The target is hydrogenase maturation factor HypA from Actinomycetota.

Target sequence: MHELSIAQSMVDAVLEQTATDRVVAVHLELGKLSGVEVDSIRFCFDVVTRGTRLEGARLSIEQPAGQGRCRRCGTRFPVTSLLSECSCGSLDVELSSGDQVRIRHVEVKRDVRDLRV

Starting minibinder sequence: GVDEQIREAARKIKEFLREVVGKFDKSPEDKESYFRDLFYVFADIFARNLRAGAKRVELSFRYEDVSLDVSFNASESDVDRLYEIFAEEMAKQ

Predicted complex (target, then binder):
Amino acid sequence: MHELSIAQSMVDAVLEQTATDRVVAVHLELGKLSGVEVDSIRFCFDVVTRGTRLEGARLSIEQPAGQGRCRRCGTRFPVTSLLSECSCGSLDVELSSGDQVRIRHVEVKRDVRDLRV
Amino acid sequence: GVDEQIREAARKIKEFLREVVGKFDKSPEDKESYFRDLFYVFADIFARNLRAGAKRVELSFRYEDVSLDVSFNASESDVDRLYEIFAEEMAKQ
Repeated sequence: MHELSIAQSMVDAVLEQTATDRVVAVHLELGKLSGVEVDSIRFCFDVVTRGTRLEGARLSIEQPAGQGRCRRCGTRFPVTSLLSECSCGSLDVELSSGDQVRIRHVEVKRDVRDLRV
Repeated sequence: GVDEQIREAARKIKEFLREVVGKFDKSPEDKESYFRDLFYVFADIFARNLRAGAKRVELSFRYEDVSLDVSFNASESDVDRLYEIFAEEMAKQ
């Protein structure tokens, strides 16, 4: 998945969800197993937001580790690589998290005041 | 005229994106795809401003030691031509 496509989808969703509010920050969760490059997504976000209500918004990124479960022995363990081996020697590991790319929340600043003459 | 202003902006954007994308930790194939997609996102930014009624477009970007500053006068009637010029400049690679 291209970071540009992620940034475009994220910005579209935020614009739809926030109506006319000025967006101050977007909080993004990038699981460590997502394969998304942080520097790349930050650049794409800067580009895609130009001329929108998100221009200048802070992009806050969290990169949680994945969670795996061995199907052979049932042991749960954190994973940071798609080629993870259980301590029992099995490679049959079910990934329950770690590849997510999602918006956690957005911060907005509402300006409901009209100019008075 | 307008065509040459747009073409000069497209050339500057190509140079800027070549340097920025070149710094990414990606394969050469991924970098070329990134370059192409980002190049047209810049065209979309310009088109959006012109469709909204702007008569002058300005854009500035900085990434580390690389900078981009472009501006030109155009109108909504130039949007189709803008995309044609961007496609012509992309094809010169």

All structures and binding effects described here were predicted by computer rather than measured in a laboratory.

## Mutant 1: S33K+F61I

With S33K+F61I, predicted affinity stayed about level with the starting design, which was kept. On the binder's first strand, Ile61 met the same target residues as Phe61 (Asp46, Val47 and Arg50), suggesting that a ring was not essential there. In its second helix, position 33 traded a faint contact with target His2 for one with Met1.

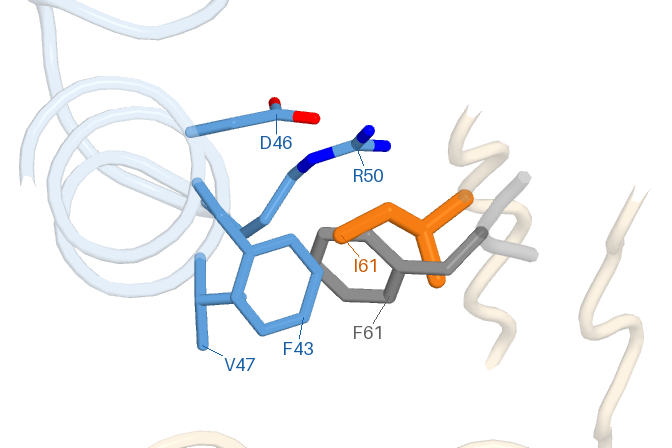
F61I beside target Phe43, Asp46, Val47 and Arg50, with the old side chain in gray, the new one in orange and target residues in blue. Here and below, any dashes link polar atoms that lie close in one sampled model; the description keeps to bonds found in a majority of the models.

## Mutant 2: K26T+R48V

The K26T+R48V mutant seemed, as modelled, to bind less strongly than the starting design. Binder Lys26 had formed a salt bridge with target Glu3, and binder Arg48 a hydrogen bond to the backbone of target Arg50. With both replaced by short, uncharged residues, the binder could not be placed reliably, and neither substitution could be blamed alone.

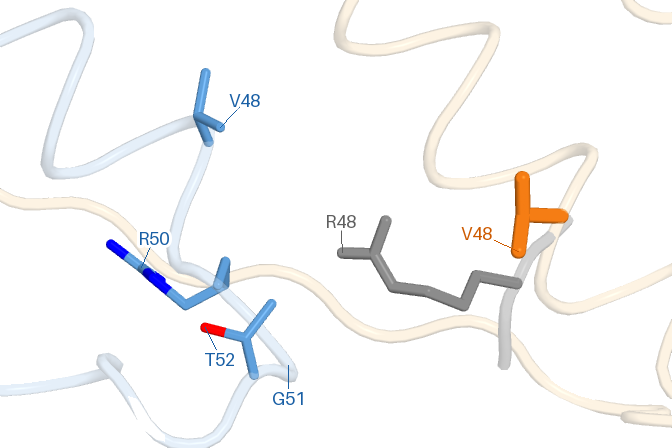
The binder's R48V near target Val48, Arg50, Gly51 and Thr52.

## Mutant 3: F61M

With F61M, the binder was predicted to outperform the starting design, and it became the best design so far. Met61 lay against target Asp46, Val47 and Arg50 just as phenylalanine had, so its flexible chain may simply have fitted that surface better than a rigid ring. Elsewhere, binder Asp25 gained a backbone hydrogen bond to target Glu37.

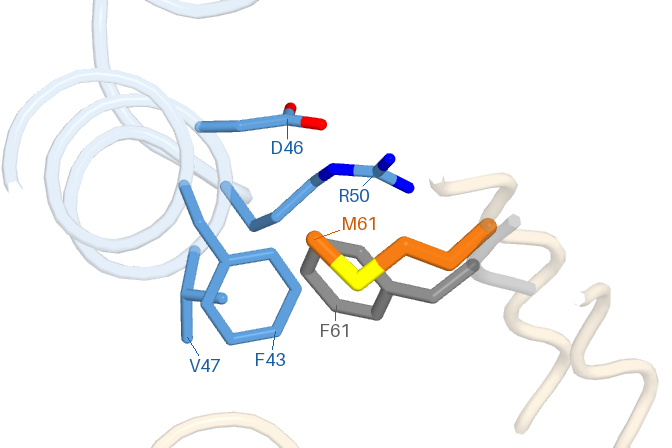
F61M beside target Phe43, Asp46, Val47 and Arg50.

## Mutant 4: F42W

Carrying F42W, the binder was severely impaired in predicted binding relative to the best design so far. Phe42, in its second helix, had rested on target Val47, whereas the mutant gave no trustworthy complex. Tryptophan's larger double ring probably did not fit the space.

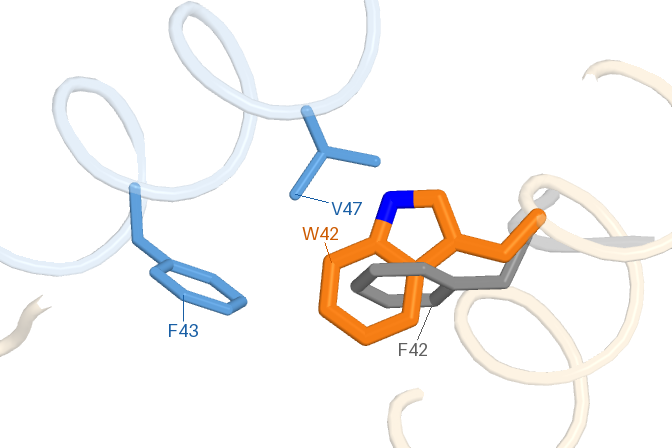
F42W with target Phe43 and Val47.

## Mutant 5: S60Q

After S60Q, computed affinity was about that of the best design so far, and Ser60 stayed. Both residues hydrogen-bonded to target Arg50 through the binder's backbone, which likely explains why the side chain mattered little.

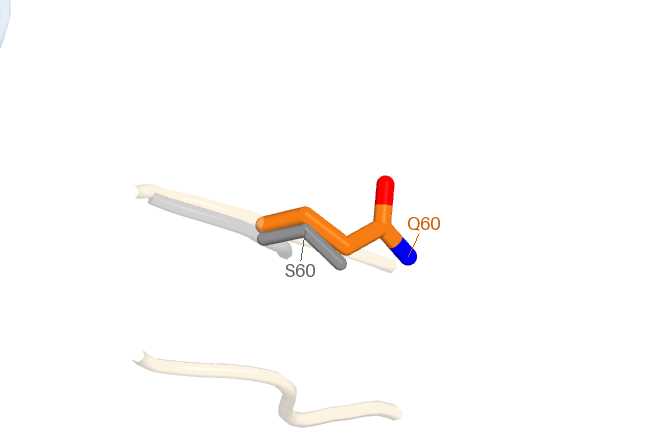
S60Q, with no target residue close enough to be drawn.

## Mutant 6: M61F+Y63D

The M61F+Y63D mutant appeared in the prediction to bind far less strongly than the best design so far. The restored Phe61 kept that position's target contacts, but Asp63 lost the hold that binder Tyr63 had on target Phe43. Undoing the favorable methionine and replacing an aromatic ring with a small charged group probably both contributed.

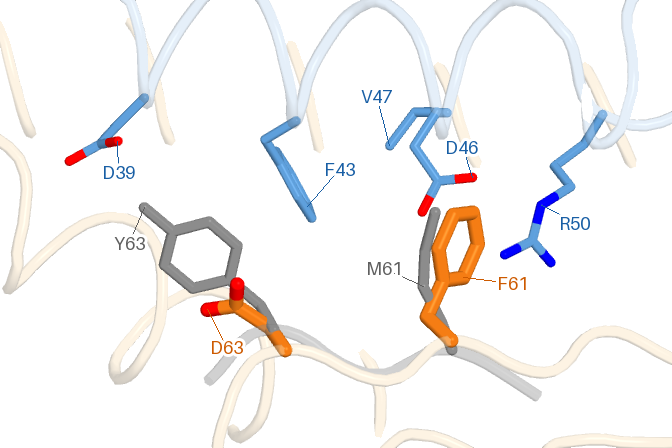
M61F+Y63D with target Asp39, Phe43, Asp46, Val47 and Arg50.

## Mutant 7: R48K

With R48K, the binder was computed to perform like the best design so far, and Arg48 was kept. Lysine preserved the positive charge but lost the hydrogen bond to the backbone of target Arg50, suggesting that this bond was dispensable.

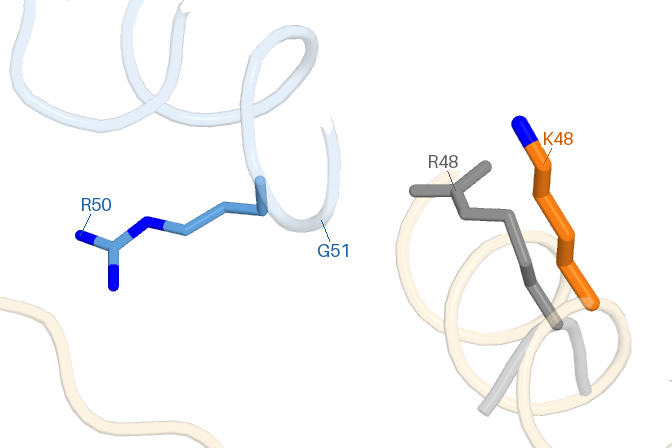
R48K near target Arg50 and Gly51.

## Mutant 8: K26L

Carrying K26L, the binder had weaker predicted binding than the best design so far. Leucine at this loop position gave up the salt bridge to target Glu3 and found no lasting contact in return, while neighboring binder Asp25 lost its backbone hydrogen bond to target Glu37. A positive charge seemed better suited to this acidic patch.

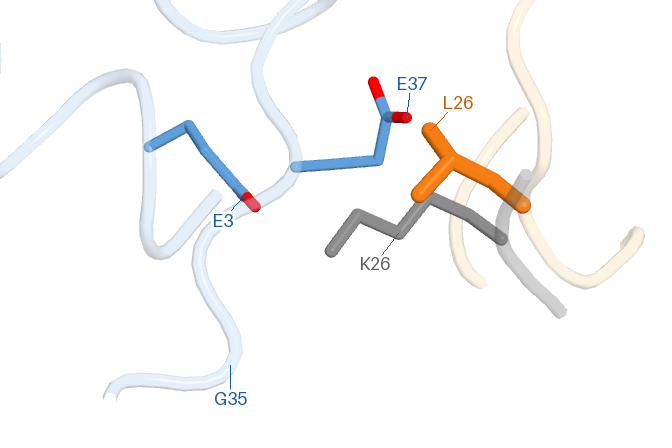
K26L with target Glu3, Gly35 and Glu37.

## Mutant 9: K26R+L38V

Predicted affinity with K26R+L38V fell below that of the best design so far. Binder Arg26 kept the salt bridge to target Glu3 and added a hydrogen bond to the backbone of target Gly35. Binder Val38 still touched target Leu4, but met Val47 in place of Phe43. The shorter side chain may have been costly, though the substitutions were not tested separately.

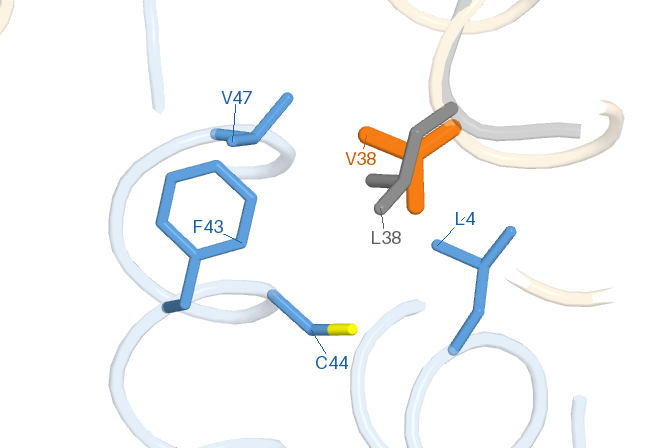
L38V among target Leu4, Phe43, Cys44 and Val47.

## Mutant 10: L38F

As modelled, the L38F mutant seemed to bind much more weakly than the best design so far. Binder Leu38 had nestled against target Leu4 and Phe43, and with phenylalanine no dependable arrangement emerged. Hydrophobicity was apparently not enough at a site that also selected for shape.

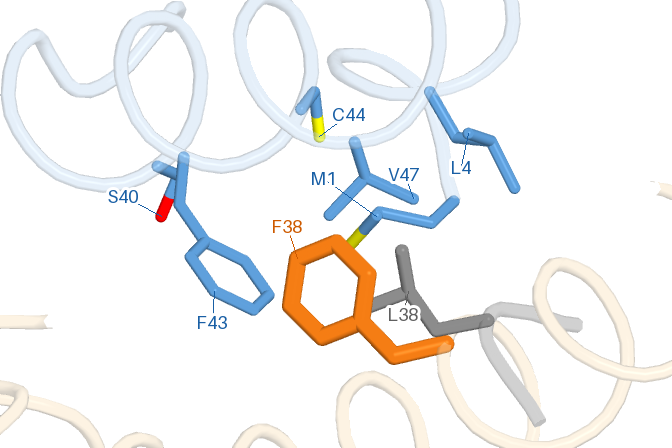
L38F with nearby target residues, including Leu4, Phe43, Cys44 and Val47.

## Mutant 11: L17A

With L17A, the binder was predicted to underperform the best design so far. Leu17, in its first helix, had pressed against target Phe43, which alanine no longer reached. Binder Phe24 also lost contact with that ring, so the leucine may have supported a wider hydrophobic cluster.

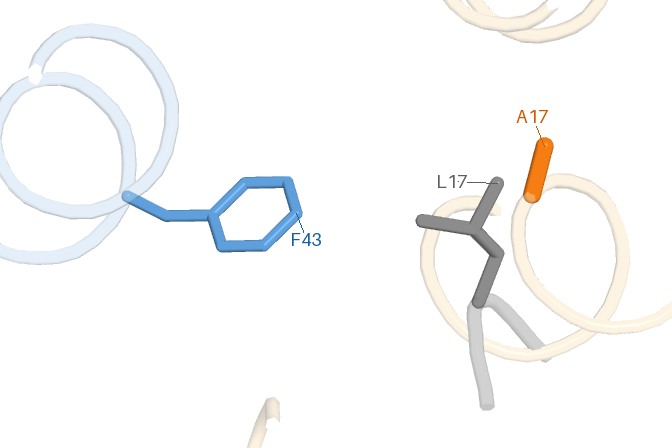
L17A beside target Phe43.

## Mutant 12: I45W

Carrying I45W, the binder was greatly impaired in computed binding compared with the best design so far. Binder Ile45 had sat against target Arg50, which tryptophan only grazed. Binder Leu38 also lost target Leu4, and binder Arg48 lost its hydrogen bond, as though the bulky ring had disturbed the seating of the second helix.

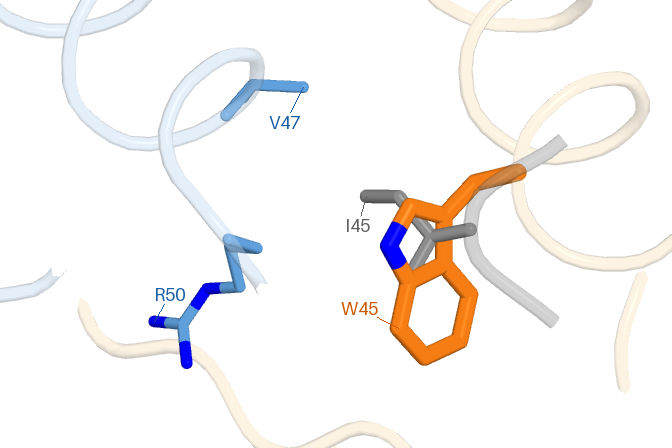
I45W with target Val47 and Arg50.

## Mutant 13: F16G

F16G lowered the expected affinity relative to the best design so far. Binder Phe16 had leaned on target Phe43, and glycine had no side chain to continue that contact. Glycine also tends to loosen helices, which may have added to the cost.

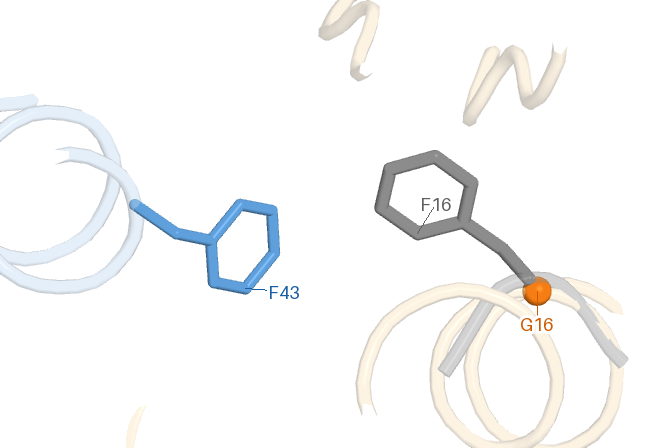
F16G beside target Phe43.

## Mutant 14: L38K

The L38K mutant appeared, by computation, to bind far less strongly than the best design so far. No convincing complex was found. Lysine would bring a charge to where binder Leu38 had met target Leu4 and Phe43, probably a poor match for those nonpolar neighbors.

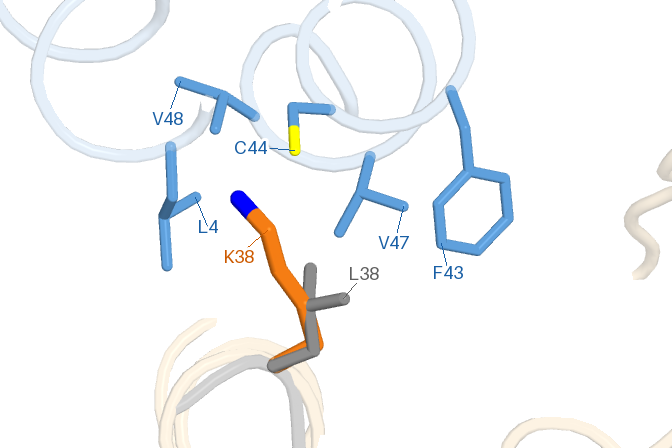
The L38K mutant laid onto the earlier design's pose, with target Leu4, Phe43, Cys44, Val47 and Val48.

## Mutant 15: N49E+R62G

With N49E+R62G, the binder was predicted to outperform the best design so far, and both substitutions were carried forward alongside F61M. Binder position 49 had no stable target contact before or after, while Gly62 brushed target Asp46 where arginine had made no lasting contact. These contacts did not explain the gain, and neither substitution could be credited alone.

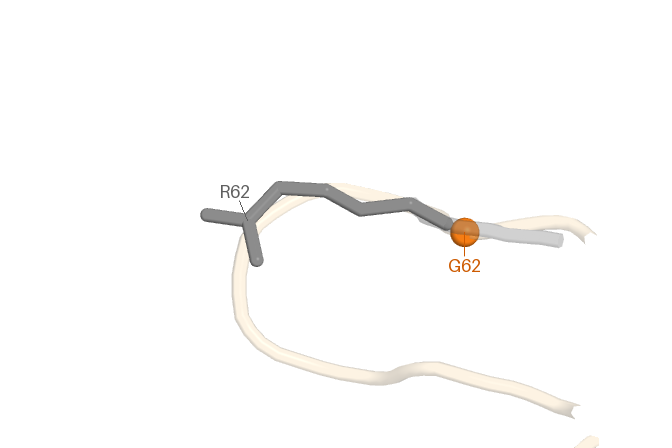
R62G, with no target residue near enough to be shown.

## Mutant 16: L38N

Carrying L38N, the binder fell far behind the best design so far in predicted binding. Binder Leu38 had been touching target Leu4, Phe43 and Val47, but the mutant could not be positioned with any certainty. Asparagine is close to leucine in size, which points to its polarity as the likely problem.

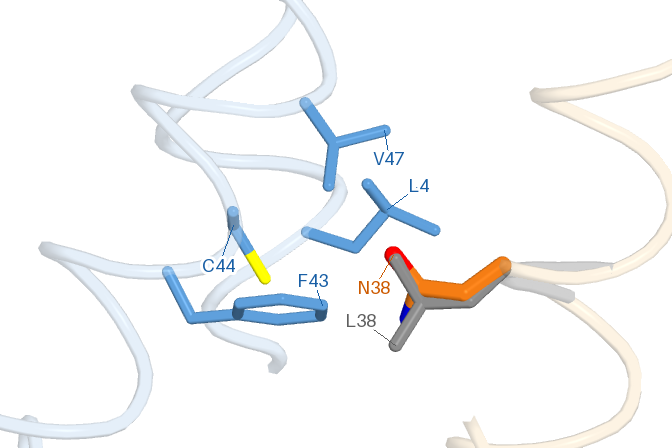
The L38N mutant laid onto the earlier design's pose, with target Leu4, Phe43, Cys44 and Val47.

## Mutant 17: I85A

I85A roughly retained the modelled affinity of the best design so far and was not adopted. Neither isoleucine nor alanine at this spot in the binder's third helix engaged the target steadily, consistent with the neutral result.

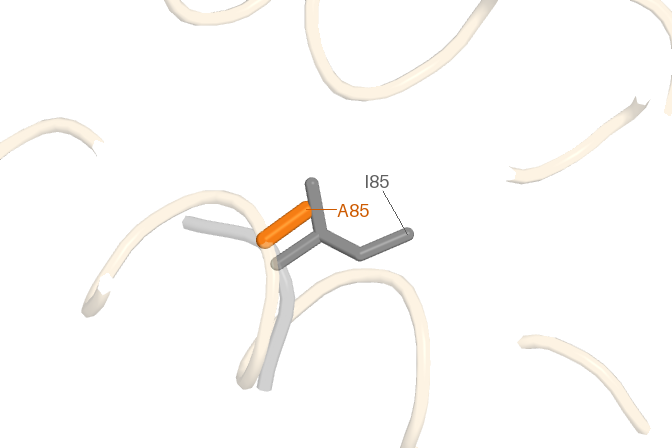
I85A, with no target residue within drawing range.

## Mutant 18: E32D+Y63D

In the prediction, the E32D+Y63D mutant seemed to bind less strongly than the best design so far. Binder position 32 had no persistent target contact either way, while Asp63 again lost tyrosine's contact with target Phe43. That loss was the likelier cause, although Y63D was never tried alone.

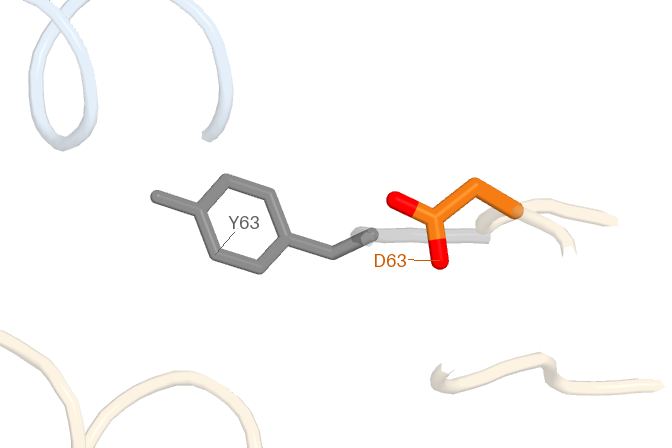
Y63D with the old binder laid onto the new pose and no target residue close enough to be drawn.

## Mutant 19: Y34L

With Y34L, the binder was computed to outperform the best design so far, and the substitution was kept. Binder Tyr34 had contacted target Glu3, Ser40 and Cys44 and hydrogen-bonded to Ser40, whereas leucine only skimmed target Leu4, Ser40 and Cys44. Lighter contact does not by itself explain an improvement. The smaller residue may have let its neighbors settle better, as binder Phe24 now also reached target Asp39.

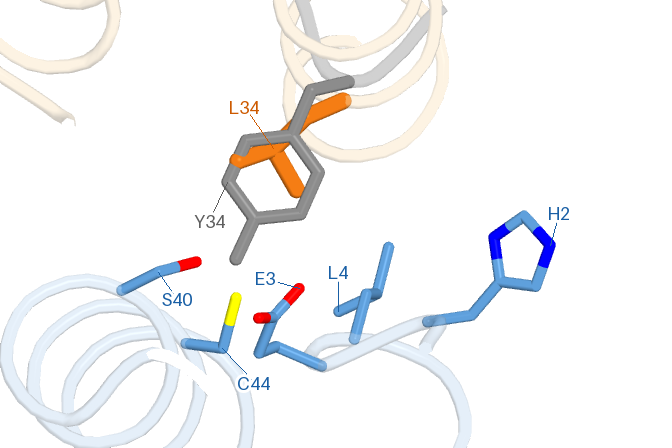
Y34L with target His2, Glu3, Leu4, Ser40 and Cys44.

## The final design

The best design overall carried Y34L+N49E+F61M+R62G. Its predicted binding was far better than that of the starting design, and its interface was modelled with confidence.

Final sequence: GVDEQIREAARKIKEFLREVVGKFDKSPEDKESLFRDLFYVFADIFARELRAGAKRVELSMGYEDVSLDVSFNASESDVDRLYEIFAEEMAKQ

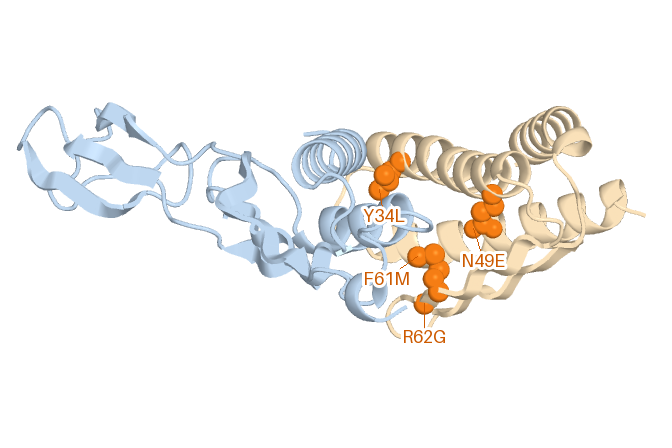
The whole final complex, with the target in pale blue, the binder in pale orange and the side chains that differ from the start as orange spheres.

## What HypA wants from a binder

The predictions favored hydrophobic cover over target Leu4, Phe43 and Val47. Binder Phe16, Leu17, Val20, Phe24 and Tyr63 gathered around Phe43, while binder Val41, Phe42 and Ile45 covered Val47. Binder Leu38 touched all three target residues, and aromatic, charged and polar replacements for it all fared very poorly. Methionine was preferred to phenylalanine at binder position 61, and leucine to tyrosine at 34.

Among polar contacts, the predictions favored a positive charge at binder position 26, facing target Glu3, but tolerated lysine at 48 and glutamine at 60. They argued against tryptophan at binder positions 42 and 45, against trimming the side chains around target Phe43, and against replacing the leucine at binder position 38.